# Side-chain replacements in a minibinder against a DUF3047 protein

The starting design is a 69-residue minibinder that sets a helix and a sheet against a bacterial DUF3047 domain-containing protein.

Target: MRPNMLARMLVILCALLPVTSARAEGGAVLEVGKFSASEPGTSLPDGWMPLTFKKIPRLTTYELVKDEAQVVVKAMSDASASGLTKEIRIDPKEFPIVRWRWKVQNLLQKSDATRKDGDDYPARLYITFEYDPDKVSFGKKLKYKAGQALFGDIPIGAINYVWETKTPVGAMIDNAYTDFVKMVVVESGPQKLGAWIEESRNIYEDYKKAFGEEPPMINGIAIMSDTDNTKERATAYYGDIVFMKSR

Starting binder: MKRISKAEFLRTRDEFLAQDADFRSIQIEVDGERYIVAALRLNGQTVIAGANVETGDVAFFLATDADIQ

Modelled complex:
């Protein structure tokens, strides 16, 4: 099966439908993925919707399950690729800290961030940024215009936090399909498998390091577990996801 | 390389996408003008959308491998 380059580049599509954001009153926390407040089952969490790829008919399964007394998302990928996505609107200057937790049961043996046929991960978190012509360099505007002609309305950039097999933690790697997406290795190798791991990233600083510019508004988030390129199996769990004003 | 209309570009883009065309991001020069491009390649042909680096105007092209390399 050939990788679907368009689908991977456009991981999160913003619907044109208006979305009323619920504000977190009285707190420094935006609970964008409050899976722990959901009931177990196959219903999607509020505001989350399937992220599918036209050329990849085998879908990863996503279920809300109880694990260690909390409801979390269980992802089971079997030569499959799909995710869950949510439209959001967050100022990364105001809420620069993204925190989440995940548990990965296994690595992918053939995973390789530098190759299209190795572009599979047991767990990843995408954050996408809206195009703002008033905030991007002239060269980036040109790149966006060209990409928009091929793919329509797309994010100006995306950060993709991954659990990698071999690449060291802290590496920032251009995505194998597009330089609109920067891969950031936050976990690597087998040492932490089977344990819940909390991640905390400064998405504002990560965007500046990745793209050399001030980030525009965050317009999307996604989780994805995929094995369609490597033809492997993976099990991963995703806990709550929040944005915060400070660590 | 051949300049094409937007309508021809869109039809060719859709045909190439339906057949798993490879995505390319390159810079090209046409008649002394430089473009930042997004392109799809299939079977030795490449359909291109390019933004002119001087003017920002978008133009569309169809090319062969010989035209590019």
């Amino acid at each position: 099966m050939r990788p679907n380059m368009l689908a991977r580049m456009l991981v999160i599509l913003c619907a044109l439908l208006p979305v009323t954001s619920a504000r977190a009153e009285g707190g420094a926390v935006l609970e964008v993925g409050k899976f722990s407040a959901s009931e177990p089952g196959t219903s999607l969490p509020d505001g989350w919707m399937p992220l599918t790829f036209k050329k990849i008919p085998r879908l990863t399964t996503y279920e809300l399950v109880k694990d260690e007394a909390q409801v979390v998302v269980k992802a089971m990928s079997d030569a499959s690729a799909s995710g869950l996505t949510k439209e959001i609107r967050i100022d990364p200057k105001e809420f620069p800290i993204v925190r989440w937790r995940w548990k990965v049961q296994n690595l992918l043996q053939k995973s390789d961030a530098t190759r299209k046929d190795g572009d599979d991960y047991p767990a990843r978190l995408y954050i996408t940024f809206e195009y703002d012509p008033d905030k991007v360099s002239f060269g980036k505007k040109l790149k966006y215009k060209a990409g928009q002609a091929l793919f329509g309305d797309i994010p100006i950039g995306a950060i993709n936090y991954v659990w990698e097999t071999k690449t060291p933690v802290g590496a920032m790697i251009d995505n194998a399909y597009t330089d609109f997406v920067k891969m950031v290795v936050v976990e690597s190798g087998p040492q932490k498998l089977g344990a819940w791991i909390e991640e905390s990233r400064n998405i504002y600083e990560d965007y500046k390091k990745a793209f050399g510019e001030e980030p525009p508004m965050i317009n999307g988030i996604a989780i994805m577990s995929d094995t369609d390129n490597t033809k492997e199996r993976a099990t991963a769990y995703y806990g709550d996801i929040v944005f915060m004003k400070s660590r | 390389m051949k300049r094409i209309s937007k309508a021809e570009f869109l039809r060719t883009r859709d045909e190439f996408l339906a057949q798993d065309a490879d995505f390319r991001s390159i810079q090209i020069e046409v008649d002394g003008e430089r473009y930042i491009v997004a392109a799809l390649r299939l079977n030795g042909q490449t359909v291109i959308a390019g933004a002119n680096v001087e003017t920002g105007d978008v133009a569309f092209f169809l090319a062969t491998d010989a035209d590019i390399q």

All structures and binding outcomes here are computed predictions, not experimental measurements.

The binder sits mainly on a helical stretch of the target, from F138 to F151. Binder residues F9, R13, F23, A38 and L40 gather around target L150, while the binder's I36, A51 and V53 meet target L142. Each trial alters the template, meaning the best design so far. Residues are the binder's unless marked as the target's.

## 1. A51K+E54Y

A51, on strand 3, rests against target L142, and loop residue E54 grazes target F138. Is predicted binding stronger or weaker with A51K+E54Y?

Much weaker, so the template stands. The variant cannot be placed reliably on the target. A long, charged lysine may fit poorly beside the target leucine, but this trial cannot separate the two replacements.

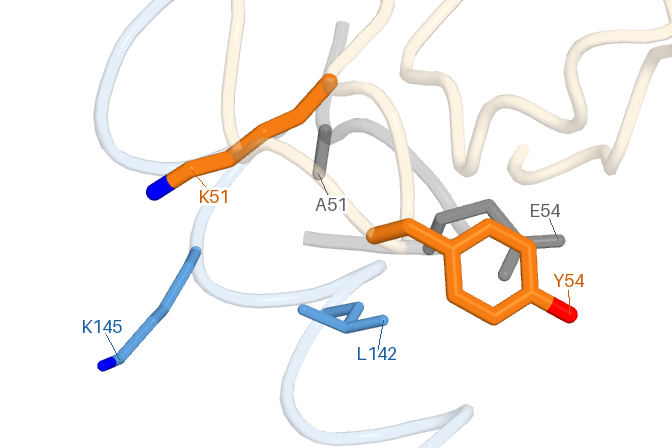
A51K+E54Y near target L142 and K145, with old side chains in gray, new ones in orange and target residues in blue. Each close-up shows one of several predicted models, with close polar atoms joined by dashes; only those that persist from model to model count as bonds in the text.

## 2. V53K

V53 lies in a loop touching target L142. Does V53K favour or disfavour modelled binding?

It favours it, and the variant becomes the template. K53 keeps the same contact, while D22 gains a salt bridge to target K116 and F23 reaches target T178. The benefit may come from these changes elsewhere, since the local contacts do not explain it.

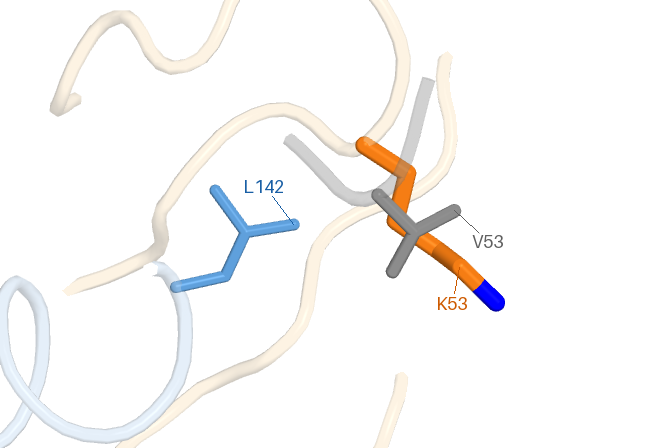
V53K beside target L142.

## 3. F23Y

F23, on strand 1, lies against target L150, F151, Y177 and T178. Would F23Y be expected to loosen the binder's grip?

No, the predicted grip tightens, and F23Y is carried forward. Tyrosine retains those contacts and adds a hydrogen bond to target D179. Its hydroxyl probably supplies a polar anchor while the ring continues to cover the hydrophobic patch.

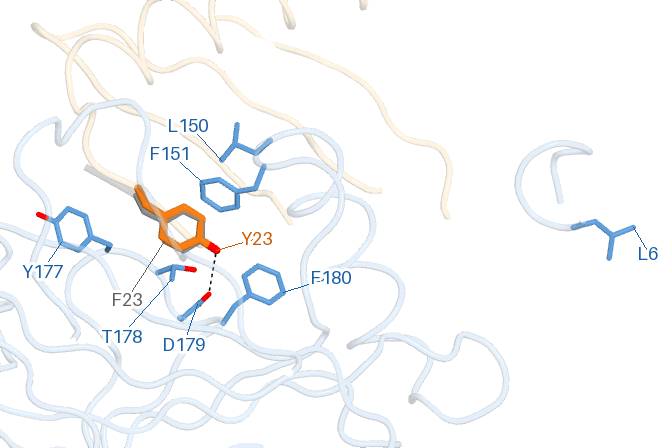
F23Y among target L150, F151, Y177, T178 and D179.

## 4. D20W+A49L

Loop residue D20 now holds target K116 through a salt bridge and a backbone hydrogen bond. A49, on strand 3, only brushes target A146 and A149. Is D20W+A49L worth making?

Probably not: binding is predicted to fall sharply, and the template is unchanged. No dependable bound arrangement emerges. Losing the charge pair, crowding the target helix with leucine, or both could be responsible.

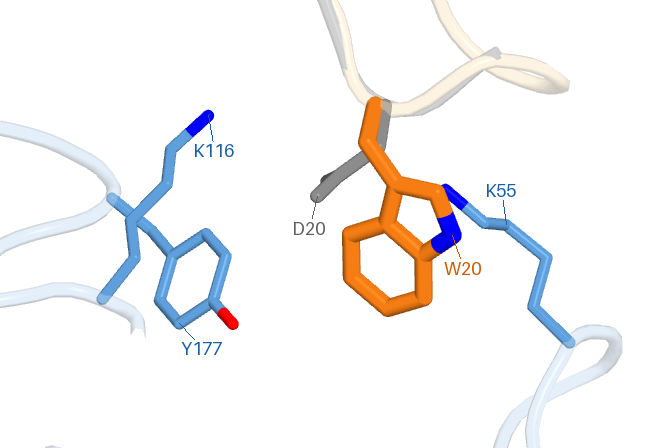
D20W, laid onto the earlier design's pose, near target K55, K116 and Y177.

## 5. A51Q

A51 offers only a methyl group to target L142. Should A51Q go forward on affinity grounds?

No, it severely undermines predicted binding, so alanine stays. The model finds no convincing placement. Glutamine is uncharged, which suggests that added size or polarity is enough to disrupt this spot.

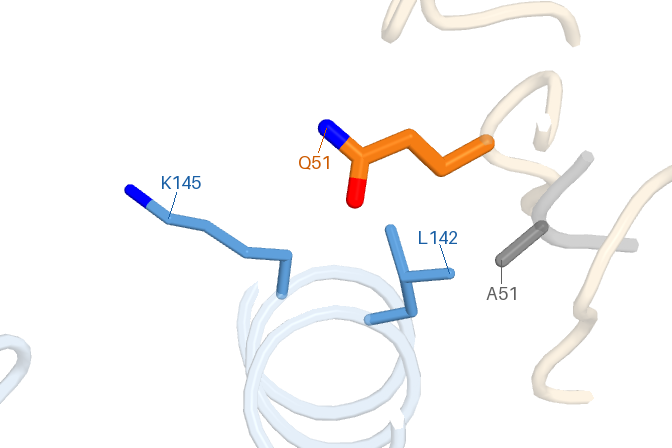
A51Q beside target L142 and K145.

## 6. K53Y

In the present template, loop residue K53 makes only glancing contact with target F138 and L142. Would K53Y give a stronger or weaker predicted binder?

Neither; it is comparable, and the template keeps lysine. Tyrosine settles against target L142 and I36 reaches target G139, but these contacts apparently add little.

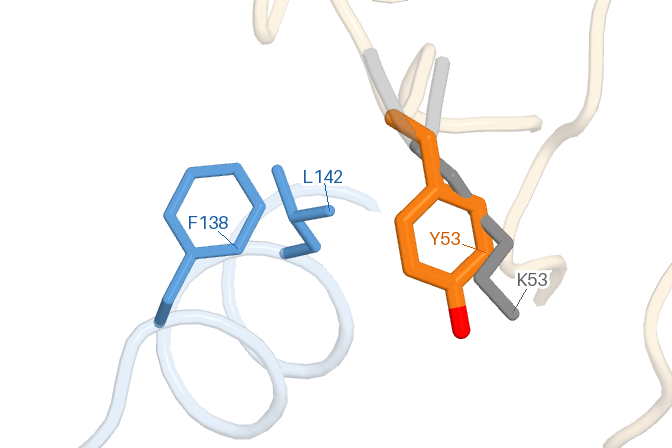
K53Y near target F138 and L142.

## 7. A38Q+G56E

A38, on strand 2, touches target A146 and L150. G56, on strand 4, makes a backbone hydrogen bond to target K145. Which word fits the computed binding of A38Q+G56E, stronger or weaker?

Stronger, and both replacements enter the template. Q38 keeps alanine's contacts and extends to target K143, G147 and F180. E56 lies against target F138 and L142 and forms salt bridges with target K141 and K145. Elsewhere, I36, A49 and F60 gain contacts along the target helix, although R13 loses its hydrogen bond to the backbone of target A149.

Glutamine plausibly fills spare room while glutamate complements the target lysines, but neither can be credited alone.

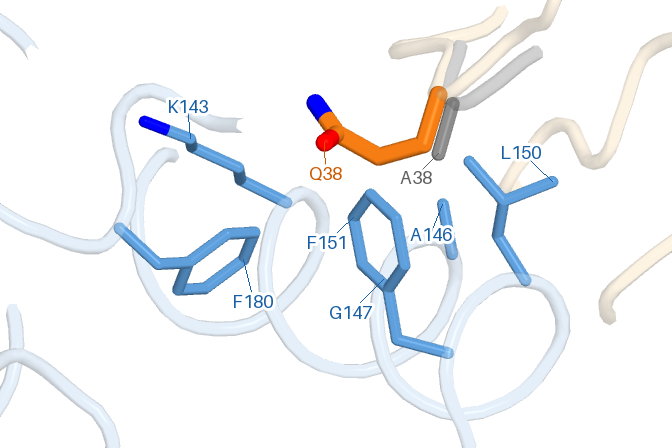
A38Q among target K143, A146, G147, L150 and F180.

## 8. K53V

K53 now leans on target L142. Does restoring valine with K53V favour or disfavour predicted binding?

It does neither, so the template stays. Valine touches the same leucine, and D20 gains contact with target R2. Lysine's earlier advantage seems to depend on the surrounding sequence.

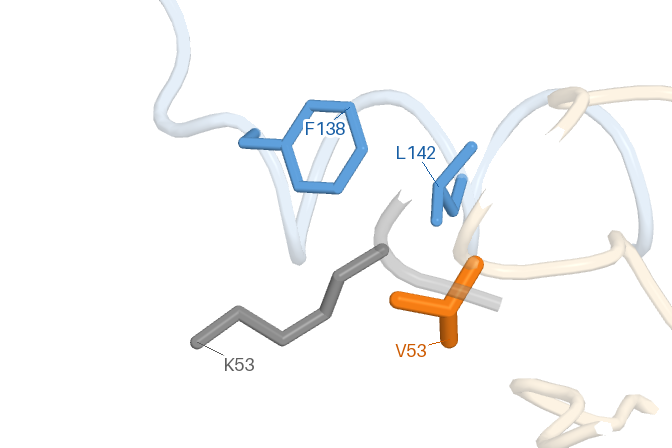
K53V near target F138 and L142.

## 9. A51E

A51 still faces target L142, between lysines on the target helix. Would the binder lose grip with A51E?

Yes, its modelled grip loosens greatly, and the replacement is dropped. No trustworthy complex results, despite the complementary charges nearby. With positive, neutral and negative side chains all faring badly, this position probably needs something small and nonpolar.

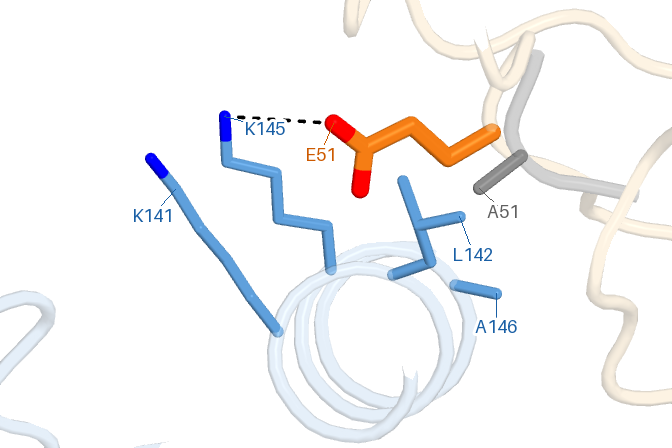
A51E near target K141, L142, K145 and A146.

## 10. A39L

A39, on strand 2, hardly reaches target L150. Is A39L worthwhile?

Probably not; predicted binding falls, and the template keeps alanine. Leucine engages the target no further. R13 regains its bond to the backbone of target A149, but Y23 loses target Y177 and Q38 loses target K143. The extra bulk may disturb neighbouring interface residues.

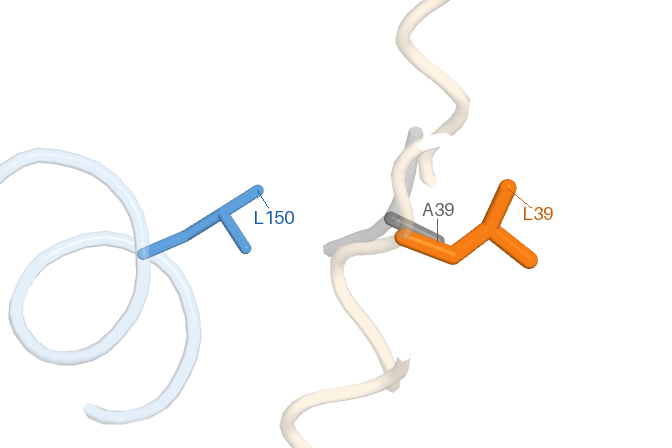
A39L near target L150.

## 11. L17F+K53V

L17, on helix 1, has no lasting target contact in this template, and K53 touches target L142. Does L17F+K53V deserve to go forward?

Yes, it boosts predicted binding, and the pair joins the template. F17 meets target M5, L6 and F151, V53 stays against target L142, and R13 recovers its bond to the backbone of target A149. Because K53V alone makes no difference in trial 8, the gain probably comes from the aromatic ring reaching a hydrophobic cluster.

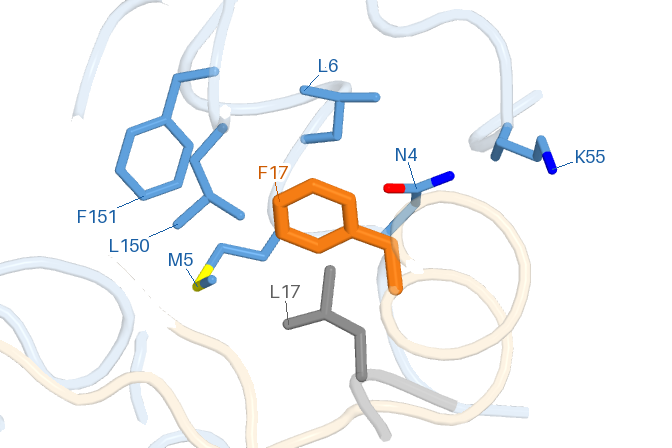
L17F near target M5, L6, L150 and F151.

## 12. Y23L+Q38S

Y23 spans target L150, F151 and the loop from Y177 to D179. Q38 reaches from target K143 across to target L150 and F180. Would you call Y23L+Q38S a stronger or weaker binder in the model?

Far weaker, so both original residues stay. L23 retains only target F151 and T178, losing the hydrogen bond, and S38 retains only target A146 and L150. I36 and F60 also lose contacts. The smaller side chains probably leave the interface underfilled, though their shares of the loss are unknown.

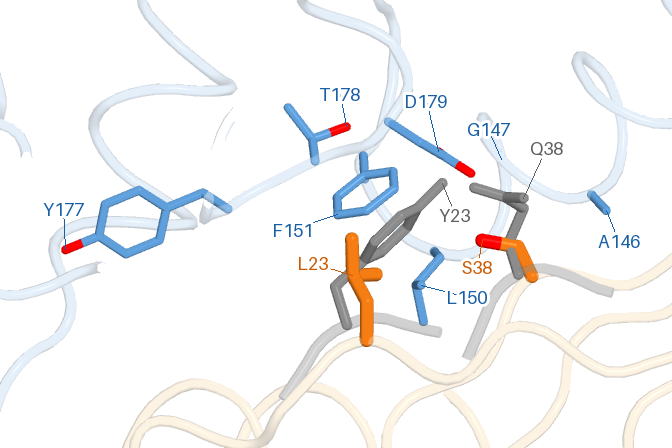
Y23L+Q38S among target A146, L150, F151, T178 and D179.

## 13. A21P+T46W

Loop residue A21 makes a backbone hydrogen bond to target K116, while T46, on strand 3, has no persistent target partner. Is the expected binding of A21P+T46W stronger or weaker?

About equal, and neither replacement is kept. Proline preserves the bond and adds contact with target M5, while tryptophan finds no regular partner. Bulk that does not engage the target seems to offer little.

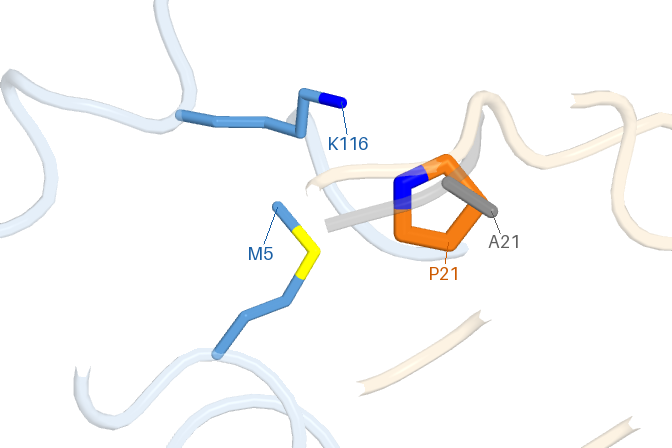
A21P near target M5 and K116.

## 14. F9K

F9, on helix 1, covers target A149 and L150. Does F9K favour or disfavour computed binding?

It strongly disfavours it, and phenylalanine stays. Lysine scarcely reaches either residue, and the binder shifts. A49 gains contact with target L150, but R13 loses its hold on that leucine and its hydrogen bonds to the target backbone. The ring probably both buries nonpolar surface and keeps R13 in position.

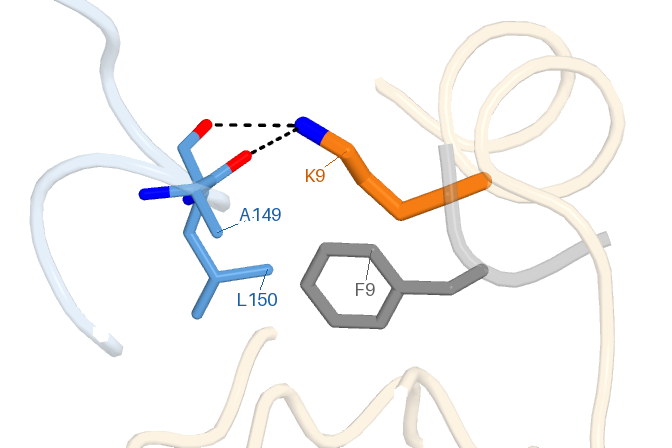
F9K beside target A149 and L150.

## 15. S25Y+Q38W

S25, on strand 1, hydrogen-bonds to target D179, and Q38 fits between the target helix and target F180. Would S25Y+Q38W cost the binder its grip?

Yes, the predicted grip is much looser, so the template stands. Y25 trades the hydrogen bond for contact with target K143. W38 adds target F151 and a bond to the backbone of target K143. However, D20 and A21 lose their backbone bonds to target K116, and Y23 leaves target L150. The large rings may together displace other anchors, so richer local contact need not help.

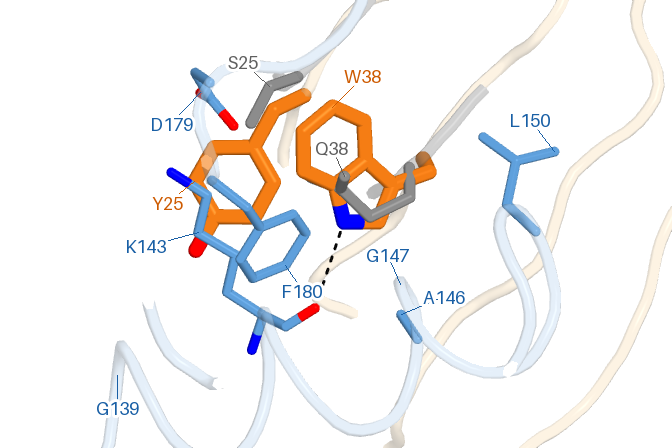
S25Y+Q38W among target K143, A146, L150, D179 and F180.

## The best design and what the target wants

The best design carries L17F+F23Y+A38Q+G56E, with position 53 back at valine. It is predicted to bind far better than the start, with a confidently modelled interface.

Final binder: MKRISKAEFLRTRDEFFAQDADYRSIQIEVDGERYIVQALRLNGQTVIAGANVETEDVAFFLATDADIQ

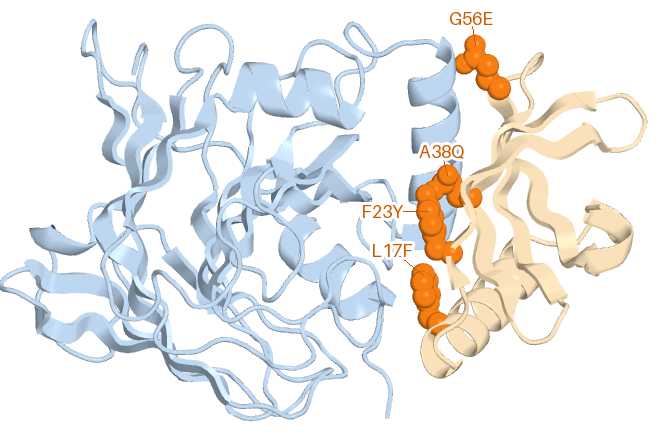
The final complex, with the target in pale blue, the binder in pale orange and side chains that differ from the start as orange spheres.

The predictions favour aromatic cover around target A149, L150 and F151, supplied by F9, F17 and Y23, with R13 bonding to the target backbone. They also favour matched polar partners: hydroxyls at 23 and 25 for target D179, and acids at 20 and 22 for target K116. A medium-length glutamine at 38 and a glutamate at 56, facing target K141 and K145, are supported as a pair.

Position 53 tolerates varied side chains, whereas 51 and 39 do best as alanine among those tried. The predictions argue against long polar residues at 51, lysine at 9, shrinking 23 and 38 together, and bulky pairs at 25 and 38 or at 20 and 49.